# Mutating a nanobody against the helices of prefoldin subunit 1

The site on Cucumis prefoldin subunit 1 poses an awkward chemical problem: its nonpolar side chains lie on helices, interspersed with arginines, glutamates and amides. A binder has to cover the greasy patches without leaving nearby polar groups short of partners. Every structure and binding effect described here is computed, not measured.

Target sequence: MAADGGLSTAASPSITMEEQKLEITKQMRSLEVAIAELNHLSSTRAVFQKNGNLFFRTTVQKATTSEQKKLDAARAKLESLNS

Starting nanobody: QVQLVESGGGLVQAGDSLRLACAASGISFSLYLMGWFRQAPGKEREYIARITGLIGVTYYADSVKGRYTISRDNAKNTAYLQMNSLKPEDTANYYCAADKNIVIREGSTDADYWGQGTQVTVSS

Here is the predicted structure of the unmutated complex.
């Protein structure tokens, strides 16, 4: 009965980490959908991109670059959690 | 170290079908756009098909649309190219590629990682 309360080692970190991985994966799927939709449009076409509760006019090219940057960041974060 | 290893190439007759596979290691496979390219002797490398990692949206070059199907199995870290109704003009070295950038630009042959290639020869 030498097992003391290893609560801190067993209780939370892997569940919290798994929940964080799941949330990042959901974000990445959403970003992939957005970029896939933009890939079907002319790169100079005007679109509205949501930022918070506001929509801003931009181009398809700028919107896809912005979404790709978010995807790159999410991928890097997920890969660091999987290491 | 990232490795992409193509397989399934060979000598076939016109009208035959062939399935290529690309086994990936050293990357988080489901997070990469996978692509197939080909290069015939004396010609520039040509884009054939791409597929996104998580949702699996597919893109095809006009030259192969309707005859080729790209797919992936993320559990096996493998991408596939099903090639139907093969013609002698399809003779080429076929390359698998992986790319973090999923923005599709027509005619682009950019990618982060490339395989060594697998030869497909279609005789008449």
């Amino acid at each position: 009965m030498a097992a003391d309360g290893g609560l801190s080692t067993a209780a939370s970190p892997s569940i919290t980490m798994e929940e964080q991985k799941l949330e990042i994966t959901k974000q990445m799927r959403s970003l992939e959908v957005a970029i896939a939709e933009l890939n079907h449009l002319s790169s100079t076409r005007a679109v509205f991109q949501k930022n918070g509760n506001l929509f801003f006019r931009t181009t398809v090219q700028k919107a896809t670059t912005s979404e790709q940057k978010k995807l790159d960041a999410a991928r890097a974060k997920l890969e660091s959690l999987n290491s | 170290q990232v490795q992409l290893v193509e397989s399934g190439g060979g000598l076939v007759q016109a009208g035959d079908s062939l399935r290529l596979a690309c086994a990936a290691s050293g990357i988080s496979f489901s997070l990469y756009l996978m692509g197939w390219f080909r290069q015939a002797p004396g010609k520039e490398r040509e884009y054939i098909a791409r597929i996104t990692g998580l949702i699996g949206v597919t893109y095809y070059a006009d030259s192969v649309k309707g005859r080729y199907t790209i797919s992936r199995d993320n559990a096996k870290n493998t991408a596939y190219l099903q090639m139907n109704s093969l013609k002698p003009e399809d003779t080429a070295n076929y390359y698998c590629a992986a790319d973090k950038n999923i923005v599709i630009r027509e005619g682009s042959t950019d990618a982060d990682y490339w395989g060594q290639g697998t030869q497909v020869t279609v005789s008449s």

Numbering is sequential along each chain rather than by an antibody scheme. All mutations are in the binder, and each trial is compared with the parent sequence, meaning the best design so far.

## Trial 1: p.Leu54Phe

p.Leu54Phe leaves the nanobody a weaker predicted binder. Leu54, in CDR2, rests against target Met28, Arg29 and Glu32, with backbone hydrogen bonds to the latter two. Phenylalanine also reaches target Thr25 but loses the bond to Arg29, so the ring may seat the loop less well.

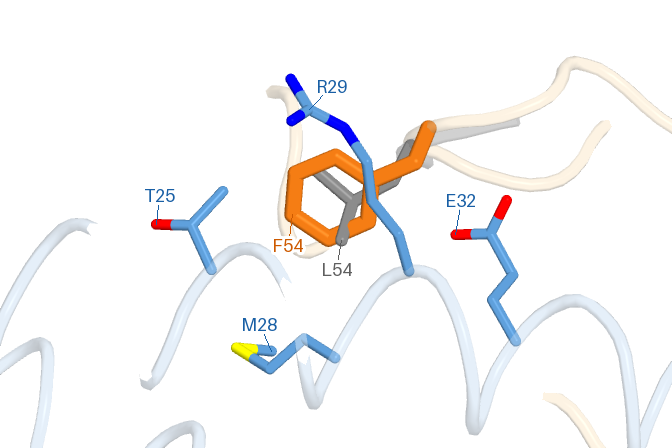
p.Leu54Phe, old side chain gray and new orange, with target Thr25, Met28, Arg29 and Glu32 in blue. Throughout, dashed lines are the polar contacts of just the one model drawn; the text follows the consensus of the predictions, so the two can differ.

## Trial 2: p.Gly53Thr/p.Gly56Ala/p.Tyr59Glu/p.Lys100Phe

In this variant, predicted recognition is far poorer than in the parent sequence. No reliable pose emerges. In the parent, both CDR2 glycines graze target Glu32, Tyr59 hydrogen-bonds to target Asn39, and CDR3's Lys100 lies against target Arg75. Crowding or lost contacts could be responsible, but the mutations cannot be separated.

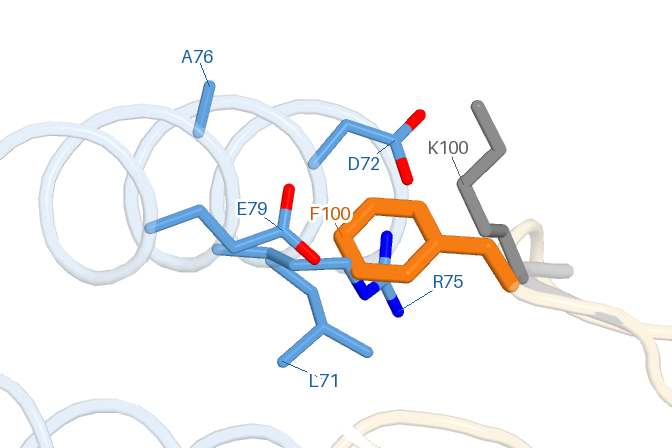
p.Lys100Phe laid onto the parent's pose, near target Asp72, Arg75 and Glu79.

## Trial 3: p.Gly56Ser

When p.Gly56Ser is introduced, the modelled complex is tighter. The glycine only brushes target Glu32 and the serine makes no lasting contact, so the contacts do not explain the gain. Serine may restrain a flexible CDR2. It is carried forward.

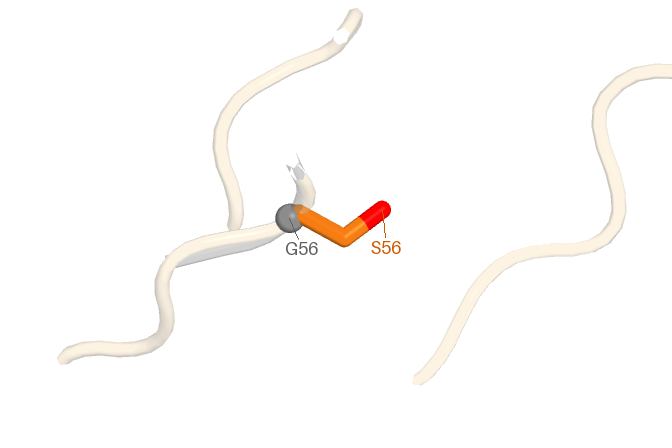
p.Gly56Ser, with no target residue close enough to draw.

## Trial 4: p.Leu54Ser/p.Val57Trp/p.Tyr59Asn/p.Ile104Phe

This form is predicted to grip the target far less tightly. It has no dependable pose. Smaller polar residues replace Leu54 and Tyr59, while bulky rings replace Val57, against target Ala36, and Ile104, against target Asn39. Gaps and clashes are both plausible.

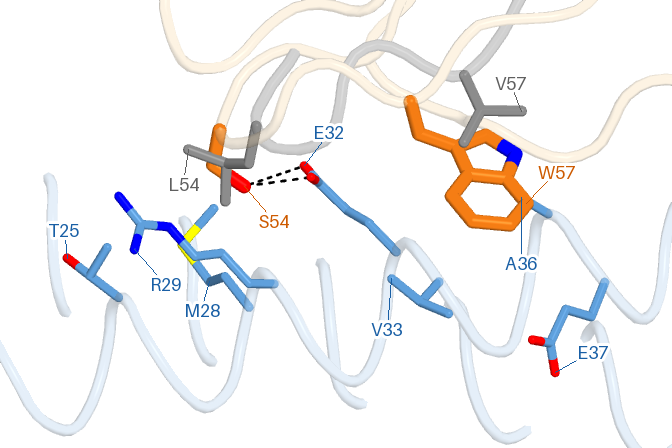
p.Leu54Ser and p.Val57Trp near target Met28, Arg29, Glu32 and Ala36.

## Trial 5: p.Val103Ile

Here p.Val103Ile is examined, and it enhances predicted binding. Both side chains at this CDR3 position contact target Thr64 and Gln68. Isoleucine keeps valine's beta branch and adds a carbon, probably filling the same space more snugly. It joins the parent sequence.

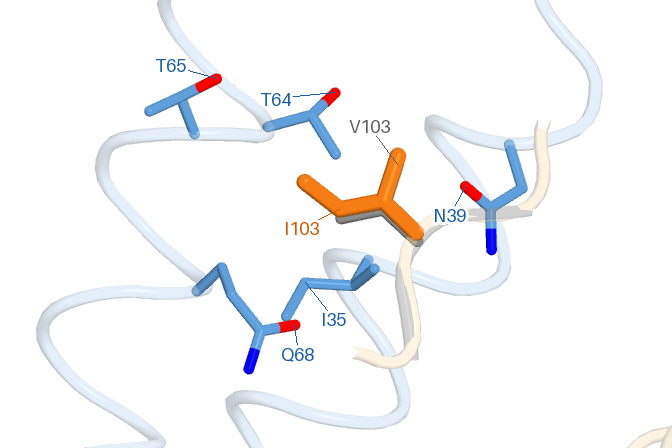
p.Val103Ile beside target Thr64, Thr65 and Gln68.

## Trial 6: p.Ser28Thr

p.Ser28Thr leaves the nanobody about as good a predicted binder. In the current parent, this CDR1 serine merely skims target Glu79, as does threonine. The extra methyl apparently adds little, and serine stays.

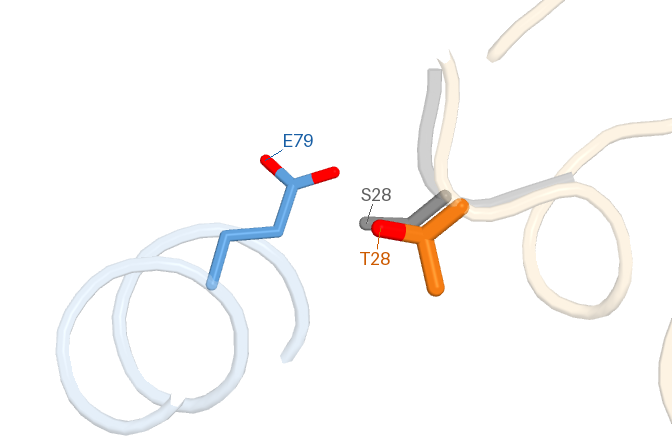
p.Ser28Thr beside target Glu79.

## Trial 7: p.Val57Ala/p.Ile102Tyr/p.Ile104Val/p.Thr109Val

In this variant, predicted recognition is improved over the parent sequence. Tyr102 keeps isoleucine's packing against target Glu32, Ile35 and Leu71 and its backbone hydrogen bonds to Asn39 and Gln68. A ring with a polar tip plausibly suits this mixed surface.

Ala57 eases off target Ala36, Val104 keeps only its backbone bond to target Asn39, and position 109 remains without steady contact. Binder Tyr59 loses a hydrogen bond to the backbone of target Ala36, and binder Asn101 leaves target Gln68. These losses do not explain a gain, and no single mutation can be credited. All four are carried forward.

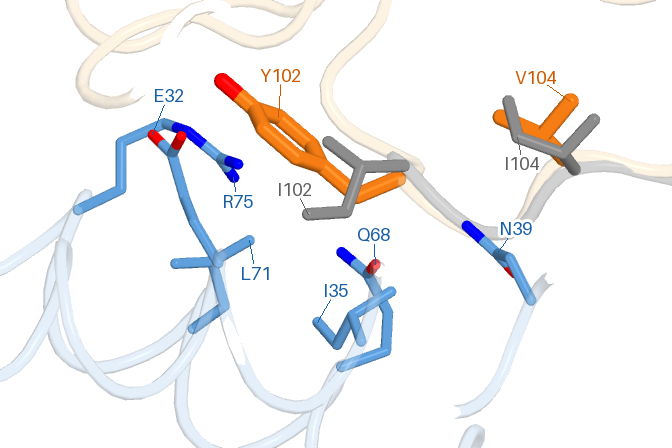
p.Ile102Tyr and p.Ile104Val near target Glu32, Ile35, Asn39 and Leu71.

## Trial 8: p.Ser28Ala/p.Leu31Asp/p.Ser56Lys/p.Ile103Val

When these mutations are introduced, the predicted complex is far weaker. Its pose is uncertain. Aspartate brings charge where CDR1's Leu31 covers target Met28, Arg75 and Leu78, which could be costly. However, the set also undoes the earlier gains at 56 and 103 and removes the hydroxyl at 28, so the cause is unresolved.

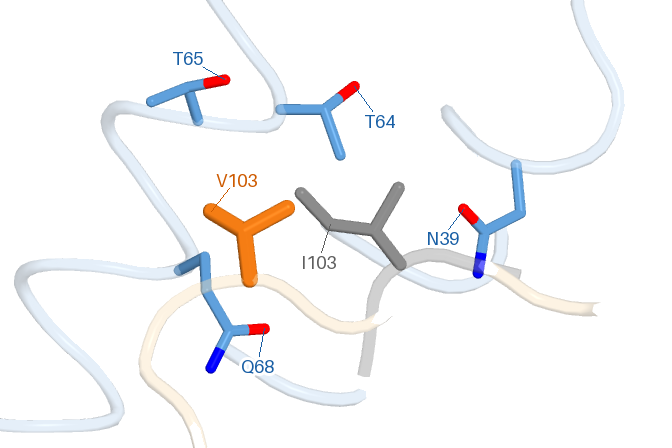
p.Ile103Val laid onto the parent's pose, near target Thr64 and Gln68.

## Trial 9: p.Tyr102Leu

The p.Tyr102Leu form is expected to grip the target less tightly. Leucine touches the same target residues, Glu32, Ile35 and Leu71, and keeps the backbone bonds. With the partners unchanged, the likeliest inference is that tyrosine's broad ring covers them better.

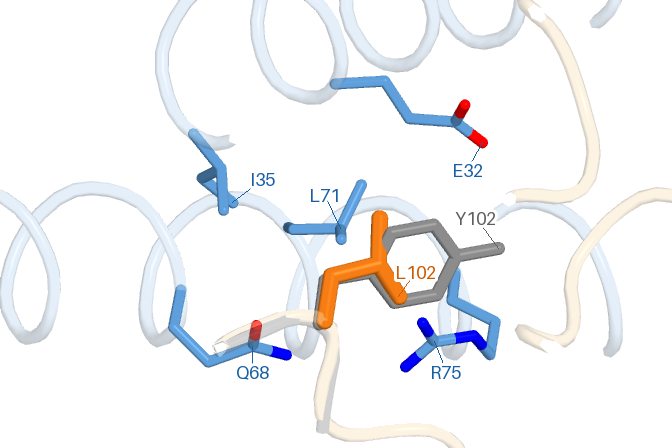
p.Tyr102Leu among target Glu32, Ile35 and Leu71.

## Trial 10: p.Thr52Asn/p.Gly53Arg/p.Tyr102Asn/p.Val104Leu

Here the combined mutations greatly diminish predicted binding. No convincing pose remains. The set replaces Thr52, which hydrogen-bonds to target Glu32, enlarges its neighbor Gly53, strips the ring from 102 and lengthens Val104 beside target Asn39. Several of these could plausibly do harm.

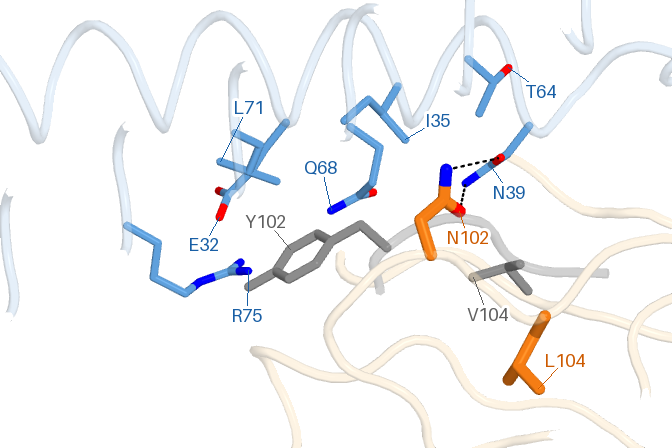
p.Tyr102Asn and p.Val104Leu near target Glu32, Ile35, Asn39 and Leu71.

## Trial 11: p.Ala57Val/p.Tyr102Ile/p.Ile103Val/p.Val109Thr

These reversions leave the nanobody a weaker predicted binder. Val57 regains its packing on target Ala36, and binder Asn101 returns to target Gln68, but Val103 now touches only target Thr64. Ile102 keeps tyrosine's partners, and 109 still has no steady contact. The result fits a preference for Tyr102 and Ile103 without isolating either.

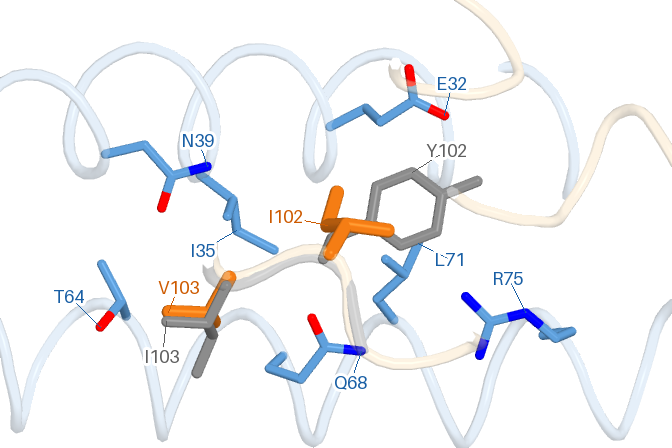
p.Tyr102Ile and p.Ile103Val near target Ile35, Thr64, Gln68 and Leu71.

## Trial 12: p.Gly53Arg

In the p.Gly53Arg variant, predicted recognition is far poorer. This mutation alone abolishes a reliable pose. Arginine might seem a natural partner for target Glu32, which the glycine grazes, but there may be no room, or the loop may need glycine's backbone freedom. It could by itself account for trial 10.

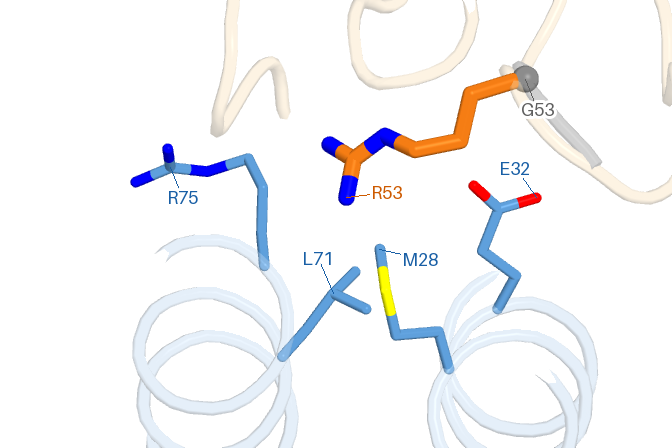
p.Gly53Arg near target Met28, Glu32, Leu71 and Arg75.

## Trial 13: p.Ile103Phe

When p.Ile103Phe is introduced, the modelled complex is weaker. The ring keeps target Thr64 but trades Gln68 for Gln61. Since isoleucine also outperforms valine, this spot seems to suit an intermediate size that nestles against both Thr64 and Gln68.

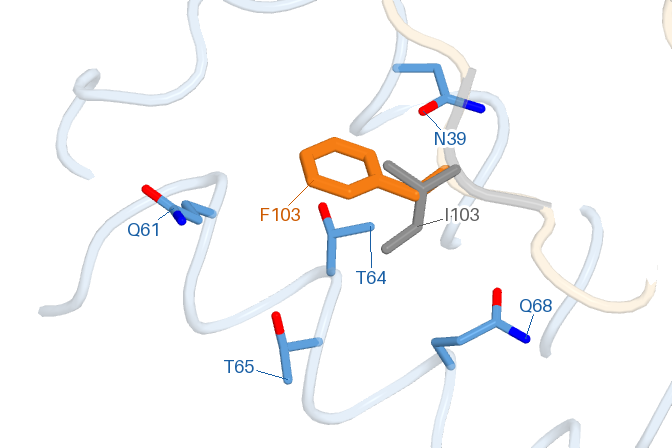
p.Ile103Phe beside target Gln61, Thr64 and Gln68.

## Trial 14: p.Leu54Trp/p.Lys100Trp/p.Tyr102His/p.Val104Gln

This form is predicted to hold the target far less tightly. It finds no trustworthy pose. Tryptophans replace the residues lying against target Met28 and Arg75, histidine shrinks the ring over target Ile35, and glutamine adds an amide near target Asn39. Excess bulk is one possible cause, though all these positions change together.

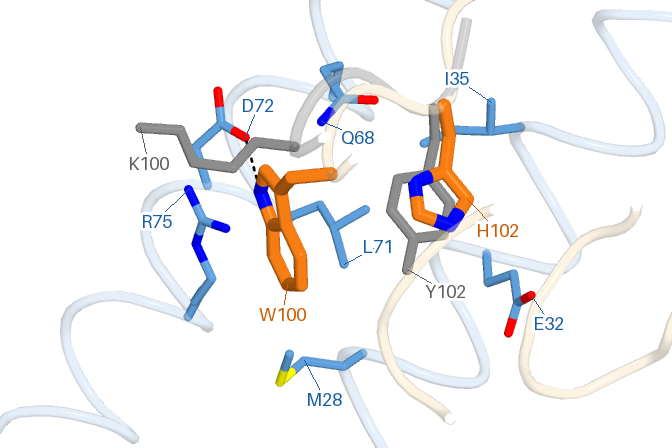
p.Tyr102His and p.Lys100Trp near target Ile35, Gln68, Leu71 and Arg75.

## Trial 15: p.Leu54Pro

Here p.Leu54Pro sharply diminishes predicted binding. Proline loses target Met28, only grazes Arg29 and Glu32, and forms neither of leucine's backbone bonds, consistent with its rigid ring and missing amide hydrogen. Binder Gly53 gains a backbone bond to target Glu32, but binder Leu31 loses its own to target Arg75, suggesting that the disturbance spreads to CDR1.

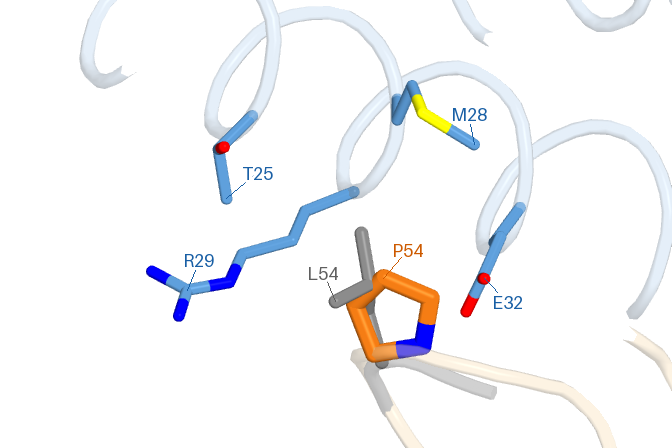
p.Leu54Pro beside target Met28, Arg29 and Glu32.

## Trial 16: p.Leu31Val/p.Leu54Ile/p.Lys100Val/p.Tyr102Arg

These mutations leave the nanobody a far weaker predicted binder. No clear pose is found. Beta-branched residues enter three positions that make backbone hydrogen bonds to the target, and arginine brings charge to the spot over target Ile35 and Leu71. Either kind of change might unsettle the interface.

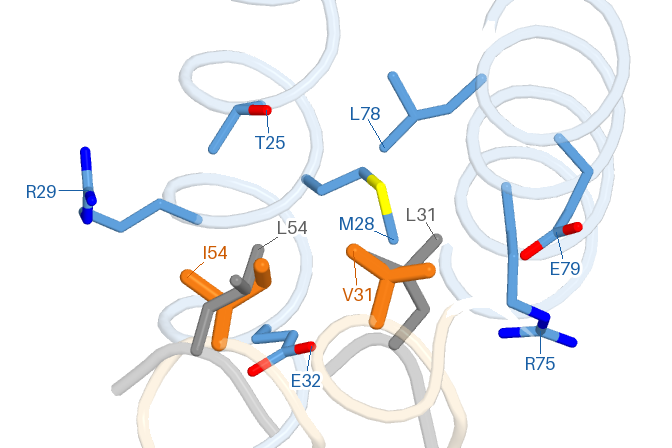
p.Leu54Ile and p.Leu31Val near target Met28, Arg29, Arg75 and Leu78.

## Trial 17: p.Leu31Val

In the p.Leu31Val variant, predicted recognition about equals that of the parent sequence. Valine gives up target Leu78 but keeps Met28, Arg75 and the backbone bond, while binder Leu54 picks up target Thr25. This mutation alone is therefore unlikely to explain trial 16. Leucine stays.

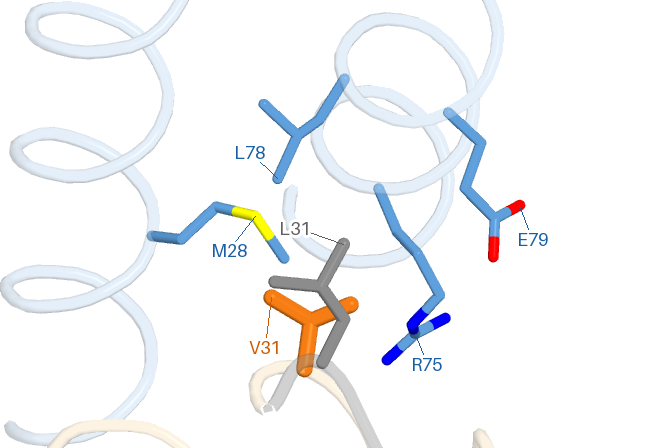
p.Leu31Val beside target Met28, Arg75 and Leu78.

## Trial 18: p.Leu54Asn

When p.Leu54Asn is introduced, the predicted complex is far weaker. Asparagine adds a hydrogen bond to target Glu32, but the packing on Met28 and the backbone bond to Arg29 disappear, and the pose shifts. Although close to leucine in size, an amide seems a poor substitute for its nonpolar surface.

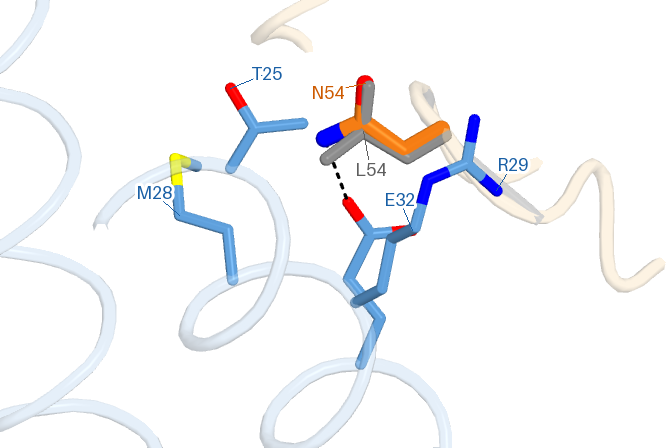
p.Leu54Asn beside target Met28, Arg29 and Glu32.

## Trial 19: p.Arg105Gln

The p.Arg105Gln form is predicted to grip the target about as tightly. Neither side chain at this CDR3 position makes sustained contact, which probably explains why the charge matters little. Arginine is retained.

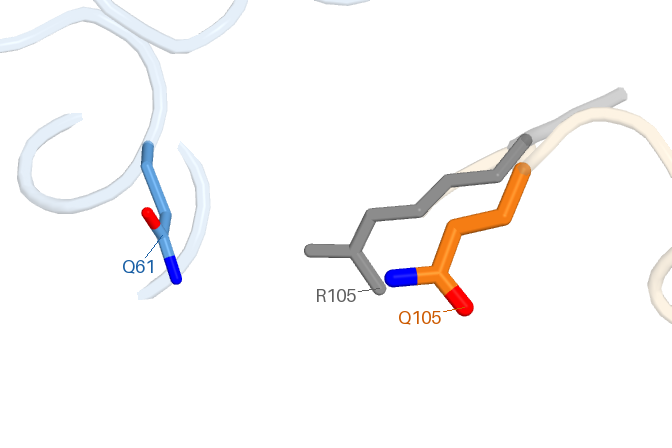
p.Arg105Gln near target Gln61.

## What the target wants from a binder

The best design comes from trial 7 and carries p.Gly56Ser/p.Val57Ala/p.Ile102Tyr/p.Val103Ile/p.Ile104Val/p.Thr109Val. It is predicted to bind far better than the starting nanobody, with a confidently modelled interface.

Final sequence: QVQLVESGGGLVQAGDSLRLACAASGISFSLYLMGWFRQAPGKEREYIARITGLISATYYADSVKGRYTISRDNAKNTAYLQMNSLKPEDTANYYCAADKNYIVREGSVDADYWGQGTQVTVSS

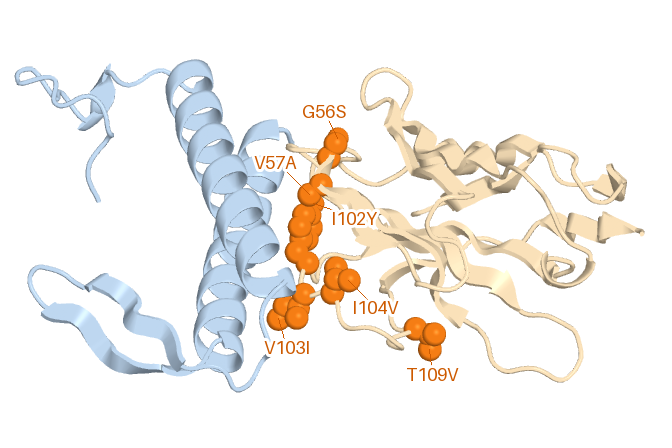
The whole final complex, target pale blue and binder pale orange, with side chains that differ from the start as orange spheres.

In CDR2, the predictions favor leucine at 54, where it combines packing on target Met28 with backbone bonds to Arg29 and Glu32. They prefer glycine to arginine at 53 and serine to glycine at 56. Binder Thr52 and Ile55 also engage target Glu32, and Tyr59 meets target Asn39 and His40, though none is tested alone.

In CDR3, they favor tyrosine at 102 over target Glu32, Ile35 and Leu71, and isoleucine at 103 against target Thr64 and Gln68. Backbone bonds from binder positions 100, 102 and 104 fasten this loop to target Asn39, Gln68 and Arg75. In CDR1, either leucine or valine serves at 31 against target Met28 and Arg75, while Tyr32 hydrogen-bonds to target Glu79. Positions 28 and 105 tolerate the substitutions tried singly.

The predictions argue against phenylalanine at 54 or 103, leucine at 102, and especially proline or asparagine at 54 and arginine at 53. Overall, they favor closely fitted, mostly nonpolar side chains that preserve the backbone hydrogen bonds to the target's polar residues.